# Designing a minibinder against a CYTH domain-containing protein

The target is a CYTH domain-containing protein, possibly a single domain of a longer chain. Its binding site combines exposed strand edges, hydrophobic helical surfaces and a cluster of basic side chains.

Target sequence: MPRNVEIKAKVADPENLIKNAKLLAGDDGIITEQEDTFFNAPNGRLKLRNIKGEQSVLIHYNRPDQEGPKLSDFHTATVDDVEAMKIVLTDALGVKGVVKKSRLLIMLGQTRIHIDDVHGLGHFMELEVMLQDDQSVEDGQKIAEEIMDKLDISSSELLDCAYTDMILKNK

Starting binder, 64 residues: QDVIFMFAVREGFEVVIKFDNGKIALLEIEGNKYRLYLWEDGEFVEVDSSEFSDEELDLIDERI

This is the structural model for those sequences.
Amino acid sequence: MPRNVEIKAKVADPENLIKNAKLLAGDDGIITEQEDTFFNAPNGRLKLRNIKGEQSVLIHYNRPDQEGPKLSDFHTATVDDVEAMKIVLTDALGVKGVVKKSRLLIMLGQTRIHIDDVHGLGHFMELEVMLQDDQSVEDGQKIAEEIMDKLDISSSELLDCAYTDMILKNK
Amino acid sequence: QDVIFMFAVREGFEVVIKFDNGKIALLEIEGNKYRLYLWEDGEFVEVDSSEFSDEELDLIDERI
């Protein structure tokens, strides 16, 4: 089962962050392009996800609603011809919205550093610390905090050890 | 379009998400289904999507 610790934050100075991340990792990273097209659907929510170099997918899901069962469904289908599917669904349903982004991925050991240019919204970063089987959430939090410090990312919020207790208490 | 600063922890099929407004959500995934919970008064309470903003729901959706 995947286990990770993530942070996501808005970035005021993406050029400096990119420079620092490349220096820290000793690698220039890989740029990918992503486009999510959201369609008007009579039931639930429908999006077509196109990530360059990855298998495109069509995703239908419901959010829990007040009047129905709170357990919500989601289903995915792989799409080989994403441009044709986009035309088909656009003509059939109409487009609700489009989110495009350019993502720089830099690998630093067990951590994925994402630096995103979300078109029309600005720049964002994500850290994903992939936990090894023998690592706790606390270990991952420490790794994330150390990387944030090295990248000059000031965060007023820390991952609270009580998150582990929250998960255990719910069980 | 405001940005939500987010911390998240994934433990298999459970994801705990803390938003910058202090709200804490639990996303519990079972096969192709999921449930949402909100941390209130020392425990997670199962809720529907009306407890979250559209921006928060977009972030939750990304975890599915």

The binder's first strand pairs with target Asn4 to Lys8, while its fourth strand and the preceding loop pair with target Ser72 to Phe74. Its sheet rests against target Tyr163 and Met166, and its helix passes target Tyr61 and Arg63.

All structures and effects on binding are computed rather than measured. Each trial makes swaps in the parent sequence, the best binder so far, and the contact partners named are always the target's.

1. D2S, E46Y and L59E replace binder Asp2, which has no stable partner, Glu46, which contacts target Lys70, and Leu59, which leans on Lys8. The predicted effect on binding is strongly favorable, and all three are kept. Ser2 settles against target Ile153, Tyr46 only grazes Lys70, and Glu59 adds a salt bridge to Lys8. That charge pairing is a plausible contributor, though the swaps cannot be separated.

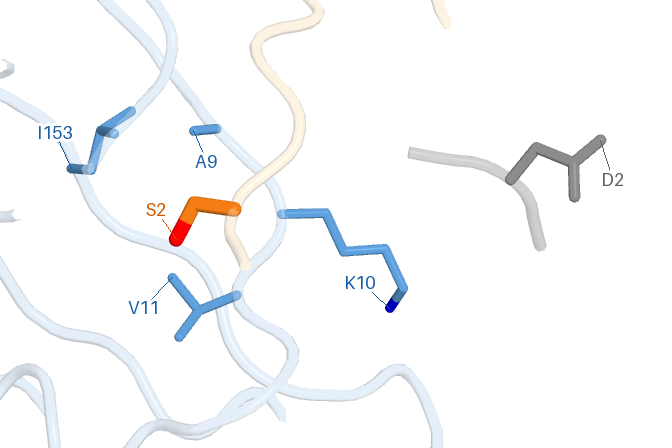
D2S near target Lys10 and Ile153, with the old binder laid onto the new pose, the old side chain gray, the new orange and target residues blue. Here and below, any dashes link polar atoms that lie close in one sampled model; the text goes by what most predictions agree on, which may be fewer bonds.

2. Q1Y, V3Y and I29S alter binder Gln1, which brushes target Ala12 and Ser154, Val3, backbone-paired with Lys10, and Ile29, against Phe74. The variant gives a large predicted affinity loss. No reliable complex emerges, so I can only suspect crowding at the terminus or lost hydrophobic cover for target Phe74.

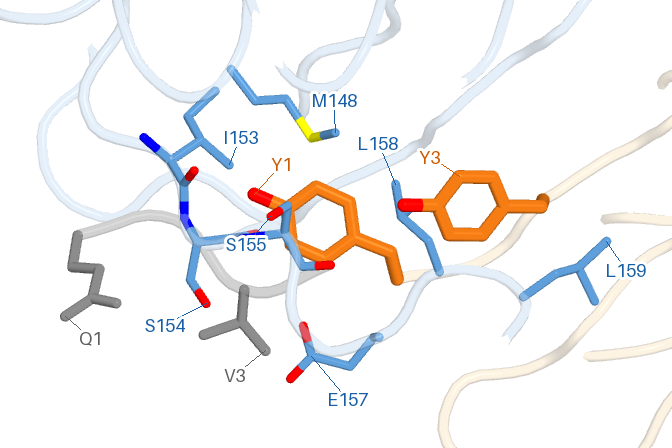
V3Y and Q1Y laid onto the parent's pose, near target Met148, Ile153 and Ser154.

3. M6F and G12N change binder Met6, paired with target Lys8, and loop Gly12, which skims the target's N-terminus. Versus the parent sequence, the variant is predicted to bind worse. Phe6 keeps the Lys8 contacts, but neighboring binder Phe5 leaves target Ala9, perhaps reflecting a poorer strand fit.

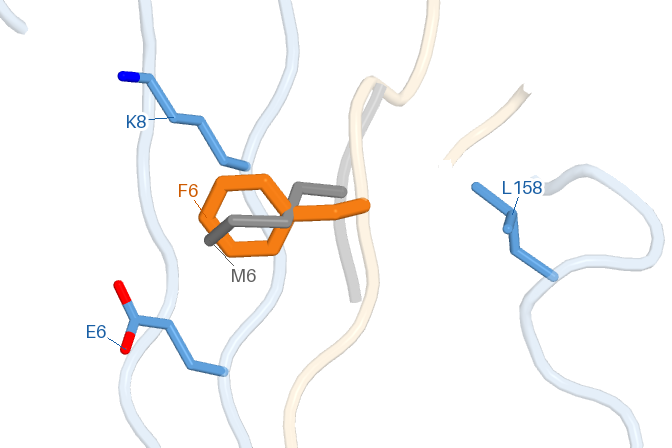
M6F beside target Glu6, Lys8 and Leu158.

4. I4S and V9W replace binder Ile4, against target Met148, and Val9, between Val137 and Tyr163. The modelled binding outlook is negative. Trp9 adds target Val5, but Ser4 makes only glancing contacts, and nearby backbone bonds to Lys8 and Lys10 disappear. Losing a hydrophobic anchor may loosen the strand.

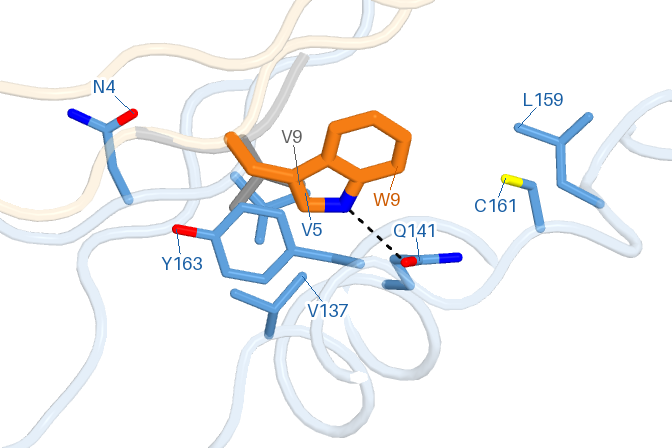
V9W among target Val5, Val137 and Tyr163.

5. F5K and L26P affect binder Phe5, against target Lys8, Ala9 and Phe124, and Leu26, lightly touching Ile167 and Asn170. With these swaps, the predicted association deteriorates sharply, and the binder cannot be placed reliably. Lysine beside target Lys8 could be repelled, and proline could disrupt the binder's third strand.

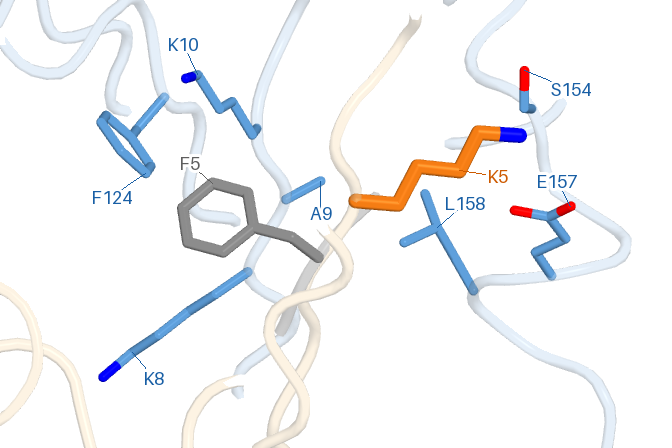
F5K near target Lys8, Ala9 and Phe124.

6. K18R and D61P replace binder Lys18, contacting target Leu158 and Leu159, and Asp61, bonded to Tyr61 and Arg63. The computed verdict on binding is strongly unfavorable. Arg18 shifts to target Tyr163, while Pro61 touches Tyr61 without the hydrogen bond or salt bridge. Proline probably also distorts the binder's helix.

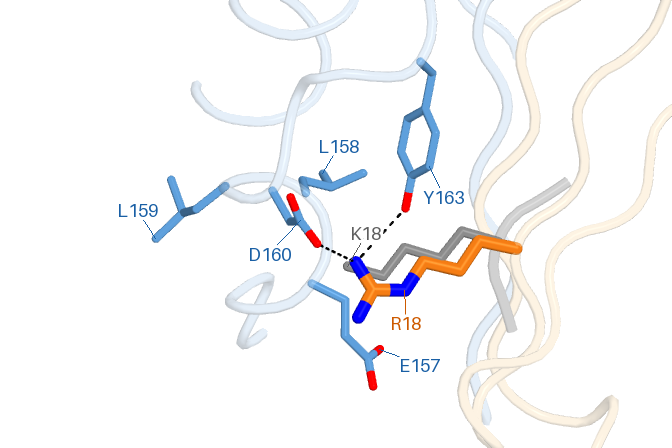
K18R near target Leu158, Leu159 and Tyr163.

7. E11D, Y46E and E62L change binder Glu11, salt-bridged to target Arg3, Tyr46, grazing Lys70, and Glu62, bridged to Lys47 and Arg49. Predicted affinity falls steeply, with no dependable pose. Shortening one acid and removing another may compromise those salt bridges.

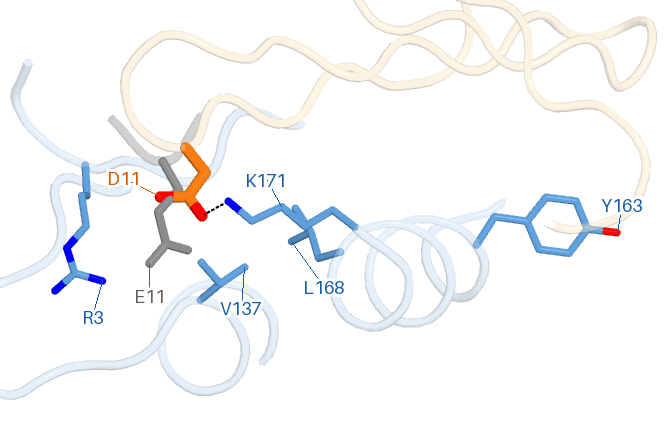
E11D near target Arg3 and Tyr163.

8. R10E and L57Y replace binder Arg10, which touches target Pro2 and pairs with Asn4, and helical Leu57, against target Arg63. The variant is expected to bind far worse than the parent sequence. Its placement is uncertain, and the old contacts offer no clear explanation.

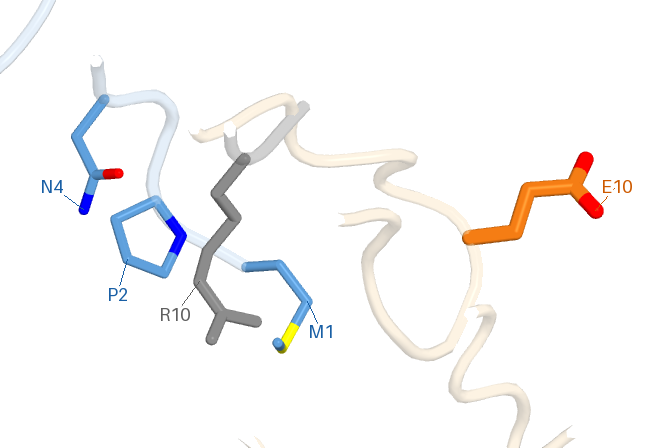
R10E laid onto the parent's pose, near target Met1, Pro2 and Asn4.

9. F5Q, D61Q and I64F alter binder Phe5, against target Lys8, Ala9 and Phe124, Asp61, bonded to Tyr61 and Arg63, and Ile64, against Phe74. The predicted binding outlook is negative. Gln5 keeps its backbone pairing but packs only against target Phe124, Gln61 hydrogen-bonds to Lys47, and Phe64 adds Tyr61. Reduced strand packing and the lost salt bridge may outweigh those additions.

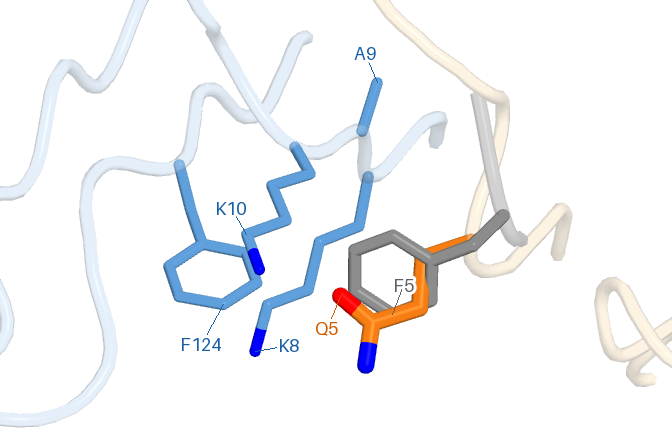
F5Q beside target Lys8, Ala9 and Phe124.

10. N32I and D48N change binder loop residues Asn32, hydrogen-bonded to target Phe74 and His75, and Asp48, lying along Pro64 to Gln66. With them, the modelled association weakens greatly, leaving no trustworthy complex. Isoleucine lacks asparagine's polar side chain and may suit the turn poorly.

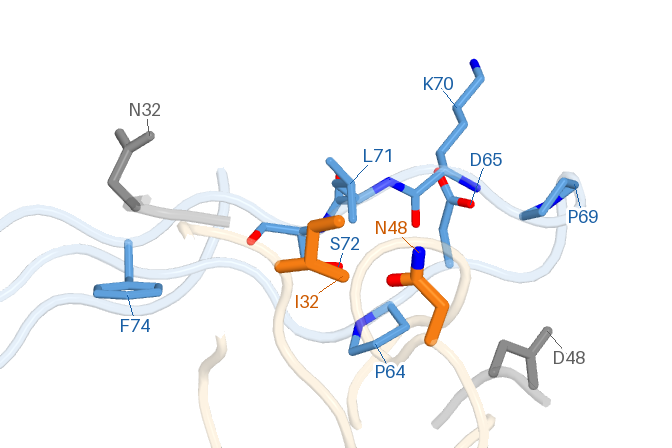
D48N and N32I laid onto the parent's pose, near target Pro64, Asp65 and Phe74.

11. E14G and D54E replace binder Glu14, salt-bridged to target Lys171, and helical Asp54, scarcely reaching target Arg63. The computed call on binding is favorable, and both are carried forward. Gly14 has no lasting partner, but Glu54 bridges to target Arg45 and Arg63. Its extra methylene probably brings the charge within reach.

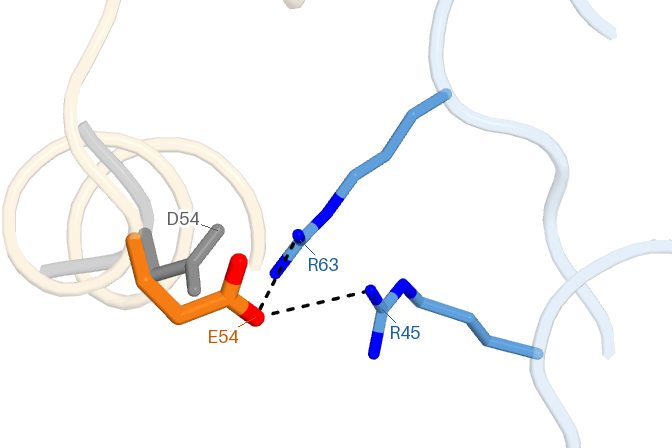
D54E with target Arg45 and Arg63.

12. F5Q, A8Q and G12I change binder Phe5, against target Lys8 to Lys10 and Phe124, Ala8, backbone-paired with Glu6, and Gly12, brushing Met1. The variant shows a large predicted affinity loss and no convincing pose. Lost aromatic packing or added bulk could upset the strand pairing.

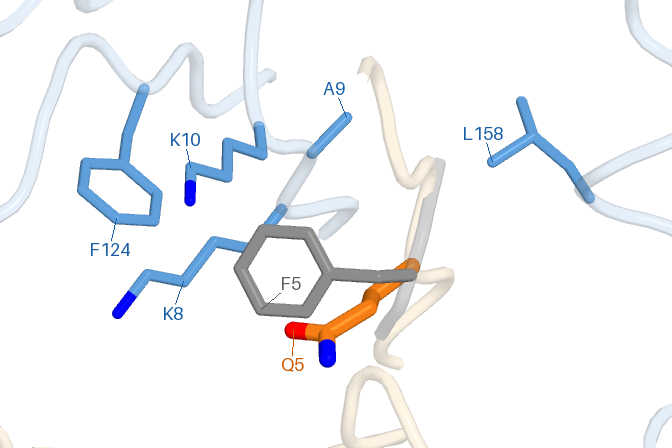
F5Q near target Lys8, Lys10 and Phe124.

13. D48Y, E51N and R63Y replace binder Asp48, along target Pro64 to Gln66, binder Glu51, without a regular partner, and binder Arg63, bridged to target Glu6. Versus the parent sequence, predicted binding is far worse. The geometry is unresolved, but tyrosine cannot preserve that salt bridge, which may contribute.

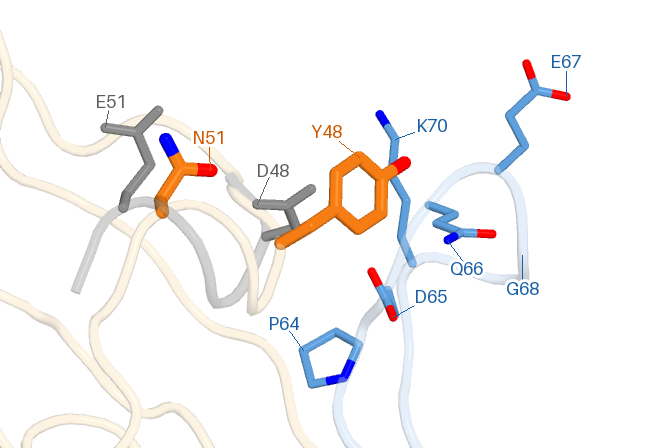
D48Y and E51N with target Pro64, Asp65 and Gln66.

14. I4L, I24F and R63L alter binder Ile4, nestled among target Ile7, Ala9, Met148, Leu158 and Leu159, binder Ile24, on Met166, and binder Arg63, bridged to Glu6. The computed binding outlook is strongly negative. Leu4 retains only target Ile7, Phe24 moves to Leu159 and Tyr163, and the salt bridge disappears. Both shape and charge matching appear to suffer.

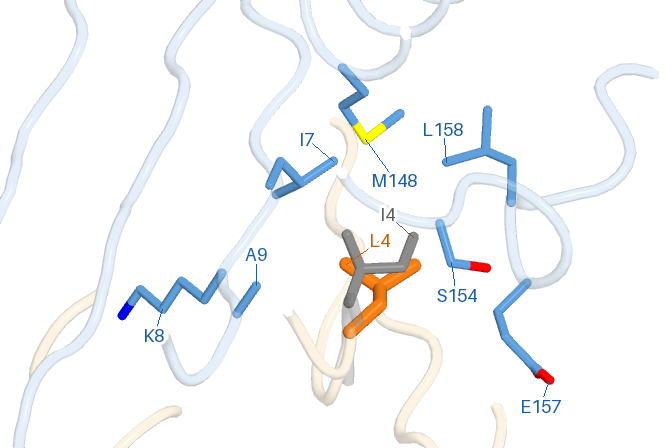
I4L among target Ile7, Met148 and Leu158.

15. I4Y, K33W and L57E replace binder Ile4, in that same hydrophobic pocket, Lys33, touching target Leu71 and bridged to Asp73, and Leu57, against target Arg63. The predicted association deteriorates severely, without a credible binding mode. Tyrosine may overfill the pocket, and tryptophan forfeits a charge pair.

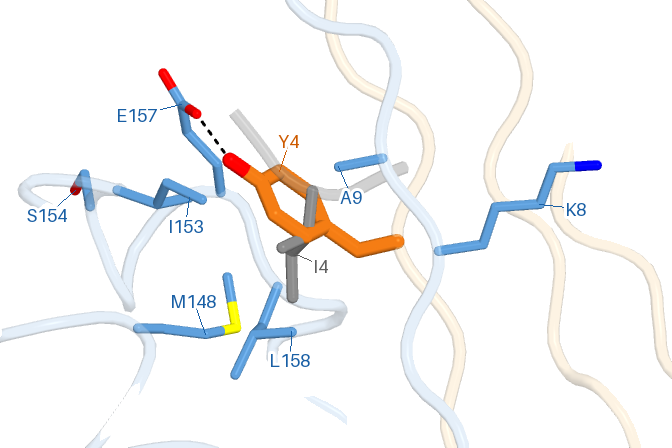
I4Y near target Ala9, Met148 and Leu158.

16. A8S, Y34F and E62L change binder Ala8, paired with target Glu6, Tyr34, hydrogen-bonded to the Asn62 backbone, and Glu62, bridged to Lys47 and Arg49. The prediction for binding is strongly unfavorable, and no pose is dependable. E62L also appears in trial 7, which casts suspicion on losing this acid without isolating it.

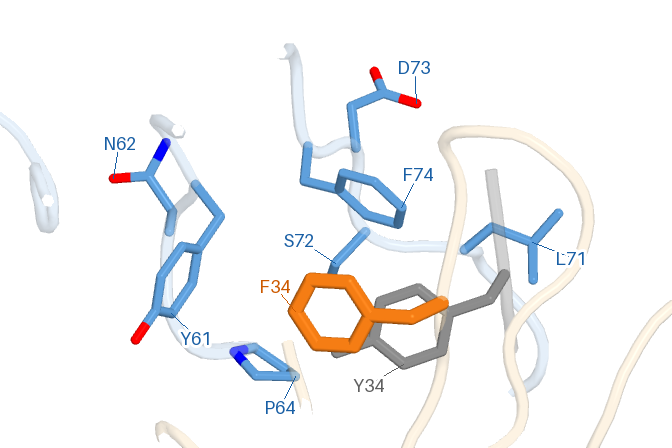
Y34F among target Asn62, Pro64 and Phe74.

17. F13N, G14K and Y46E replace binder Phe13 and Gly14, both without stable partners, and Tyr46, against target Gly68 and Pro69. The variant gives a predicted affinity gain and becomes the parent sequence. Lys14 hydrogen-bonds to the backbone of target Asn170, while Asn13 and Glu46 only skim the surface. That bond may help, as may a new bridge from binder Asp58 to target Arg45.

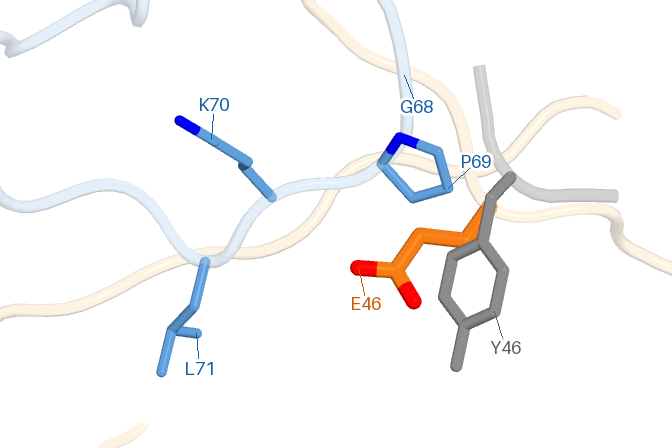
Y46E beside target Gly68, Pro69 and Lys70.

18. I4L, Y34F and D48S alter binder Ile4, in its pocket and backbone-paired with target Ser154, Tyr34, hydrogen-bonded to target Asn62 and Arg63, and Asp48, now without a steady partner. Versus the parent sequence, the variant is predicted to bind worse. Leu4 keeps most packing but loses the Ser154 bond, and Phe34 lacks the hydroxyl's bonds. These losses probably outweigh Ser48 reaching target Gln66.

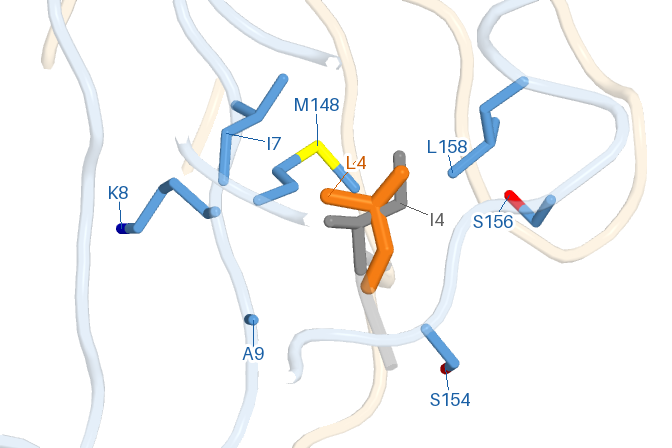
I4L near target Ile7, Met148 and Ser154.

19. F5V, M6Y and D58W replace binder Phe5 and Met6, both paired with target Lys8, and Asp58, bridged to Arg45. The modelled binding outlook is strongly negative. Strand pairing survives, but Trp58 trades the salt bridge for contact with target Val99, and the binder's first two residues lose contacts with Asp152 and Ser154. Either loss could contribute.

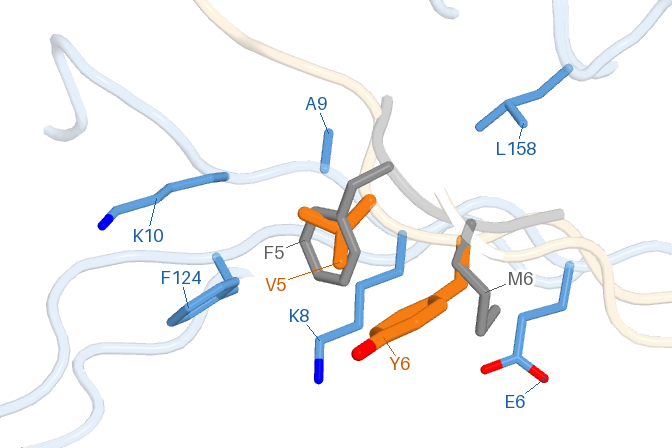
F5V and M6Y beside target Glu6, Lys8 and Phe124.

The best design comes from trial 17 and is predicted to bind far better than the start, with a confidently modelled interface. It carries D2S, F13N, E14K, D54E and L59E, with position 46 back at glutamate.

Final sequence: QSVIFMFAVREGNKVVIKFDNGKIALLEIEGNKYRLYLWEDGEFVEVDSSEFSEEELDEIDERI

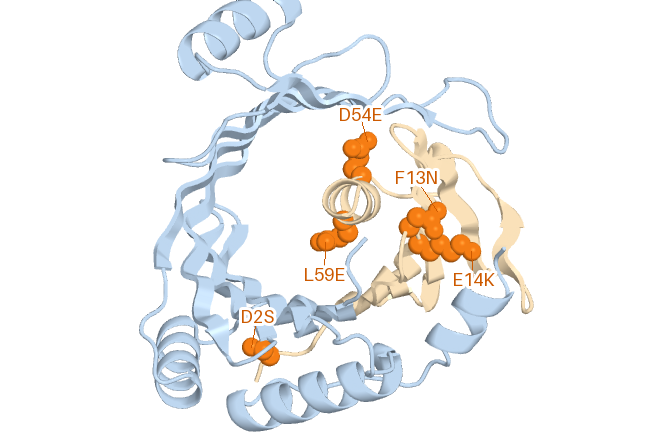
The final complex, with the target pale blue, the binder pale orange and side chains that differ from the start as orange spheres.

The predictions favor a binder that pairs with both target strand edges and supports them with well-fitted hydrophobic side chains. Since swaps always come in groups, individual preferences remain inferences. Binder Ile4 suits the pocket around target Met148, Phe5 covers target Phe124, and Val9 fits by target Val137 and Tyr163. At the other edge, binder Tyr34 offers a ring to target Phe74 and a hydroxyl to the Asn62 backbone.

On the binder's helix, the predictions favor acids at 54, 58, 61 and 62 facing target Arg45, Lys47, Arg49 and Arg63, glutamate at 59 for target Lys8, and arginine at 63 for target Glu6. Binder positions 13, 14 and 46 seem more forgiving. The changes to avoid appear to be proline within a strand or helix, reshaping the anchors at 4 and 5, and replacing salt-bridging residues with hydrophobic ones.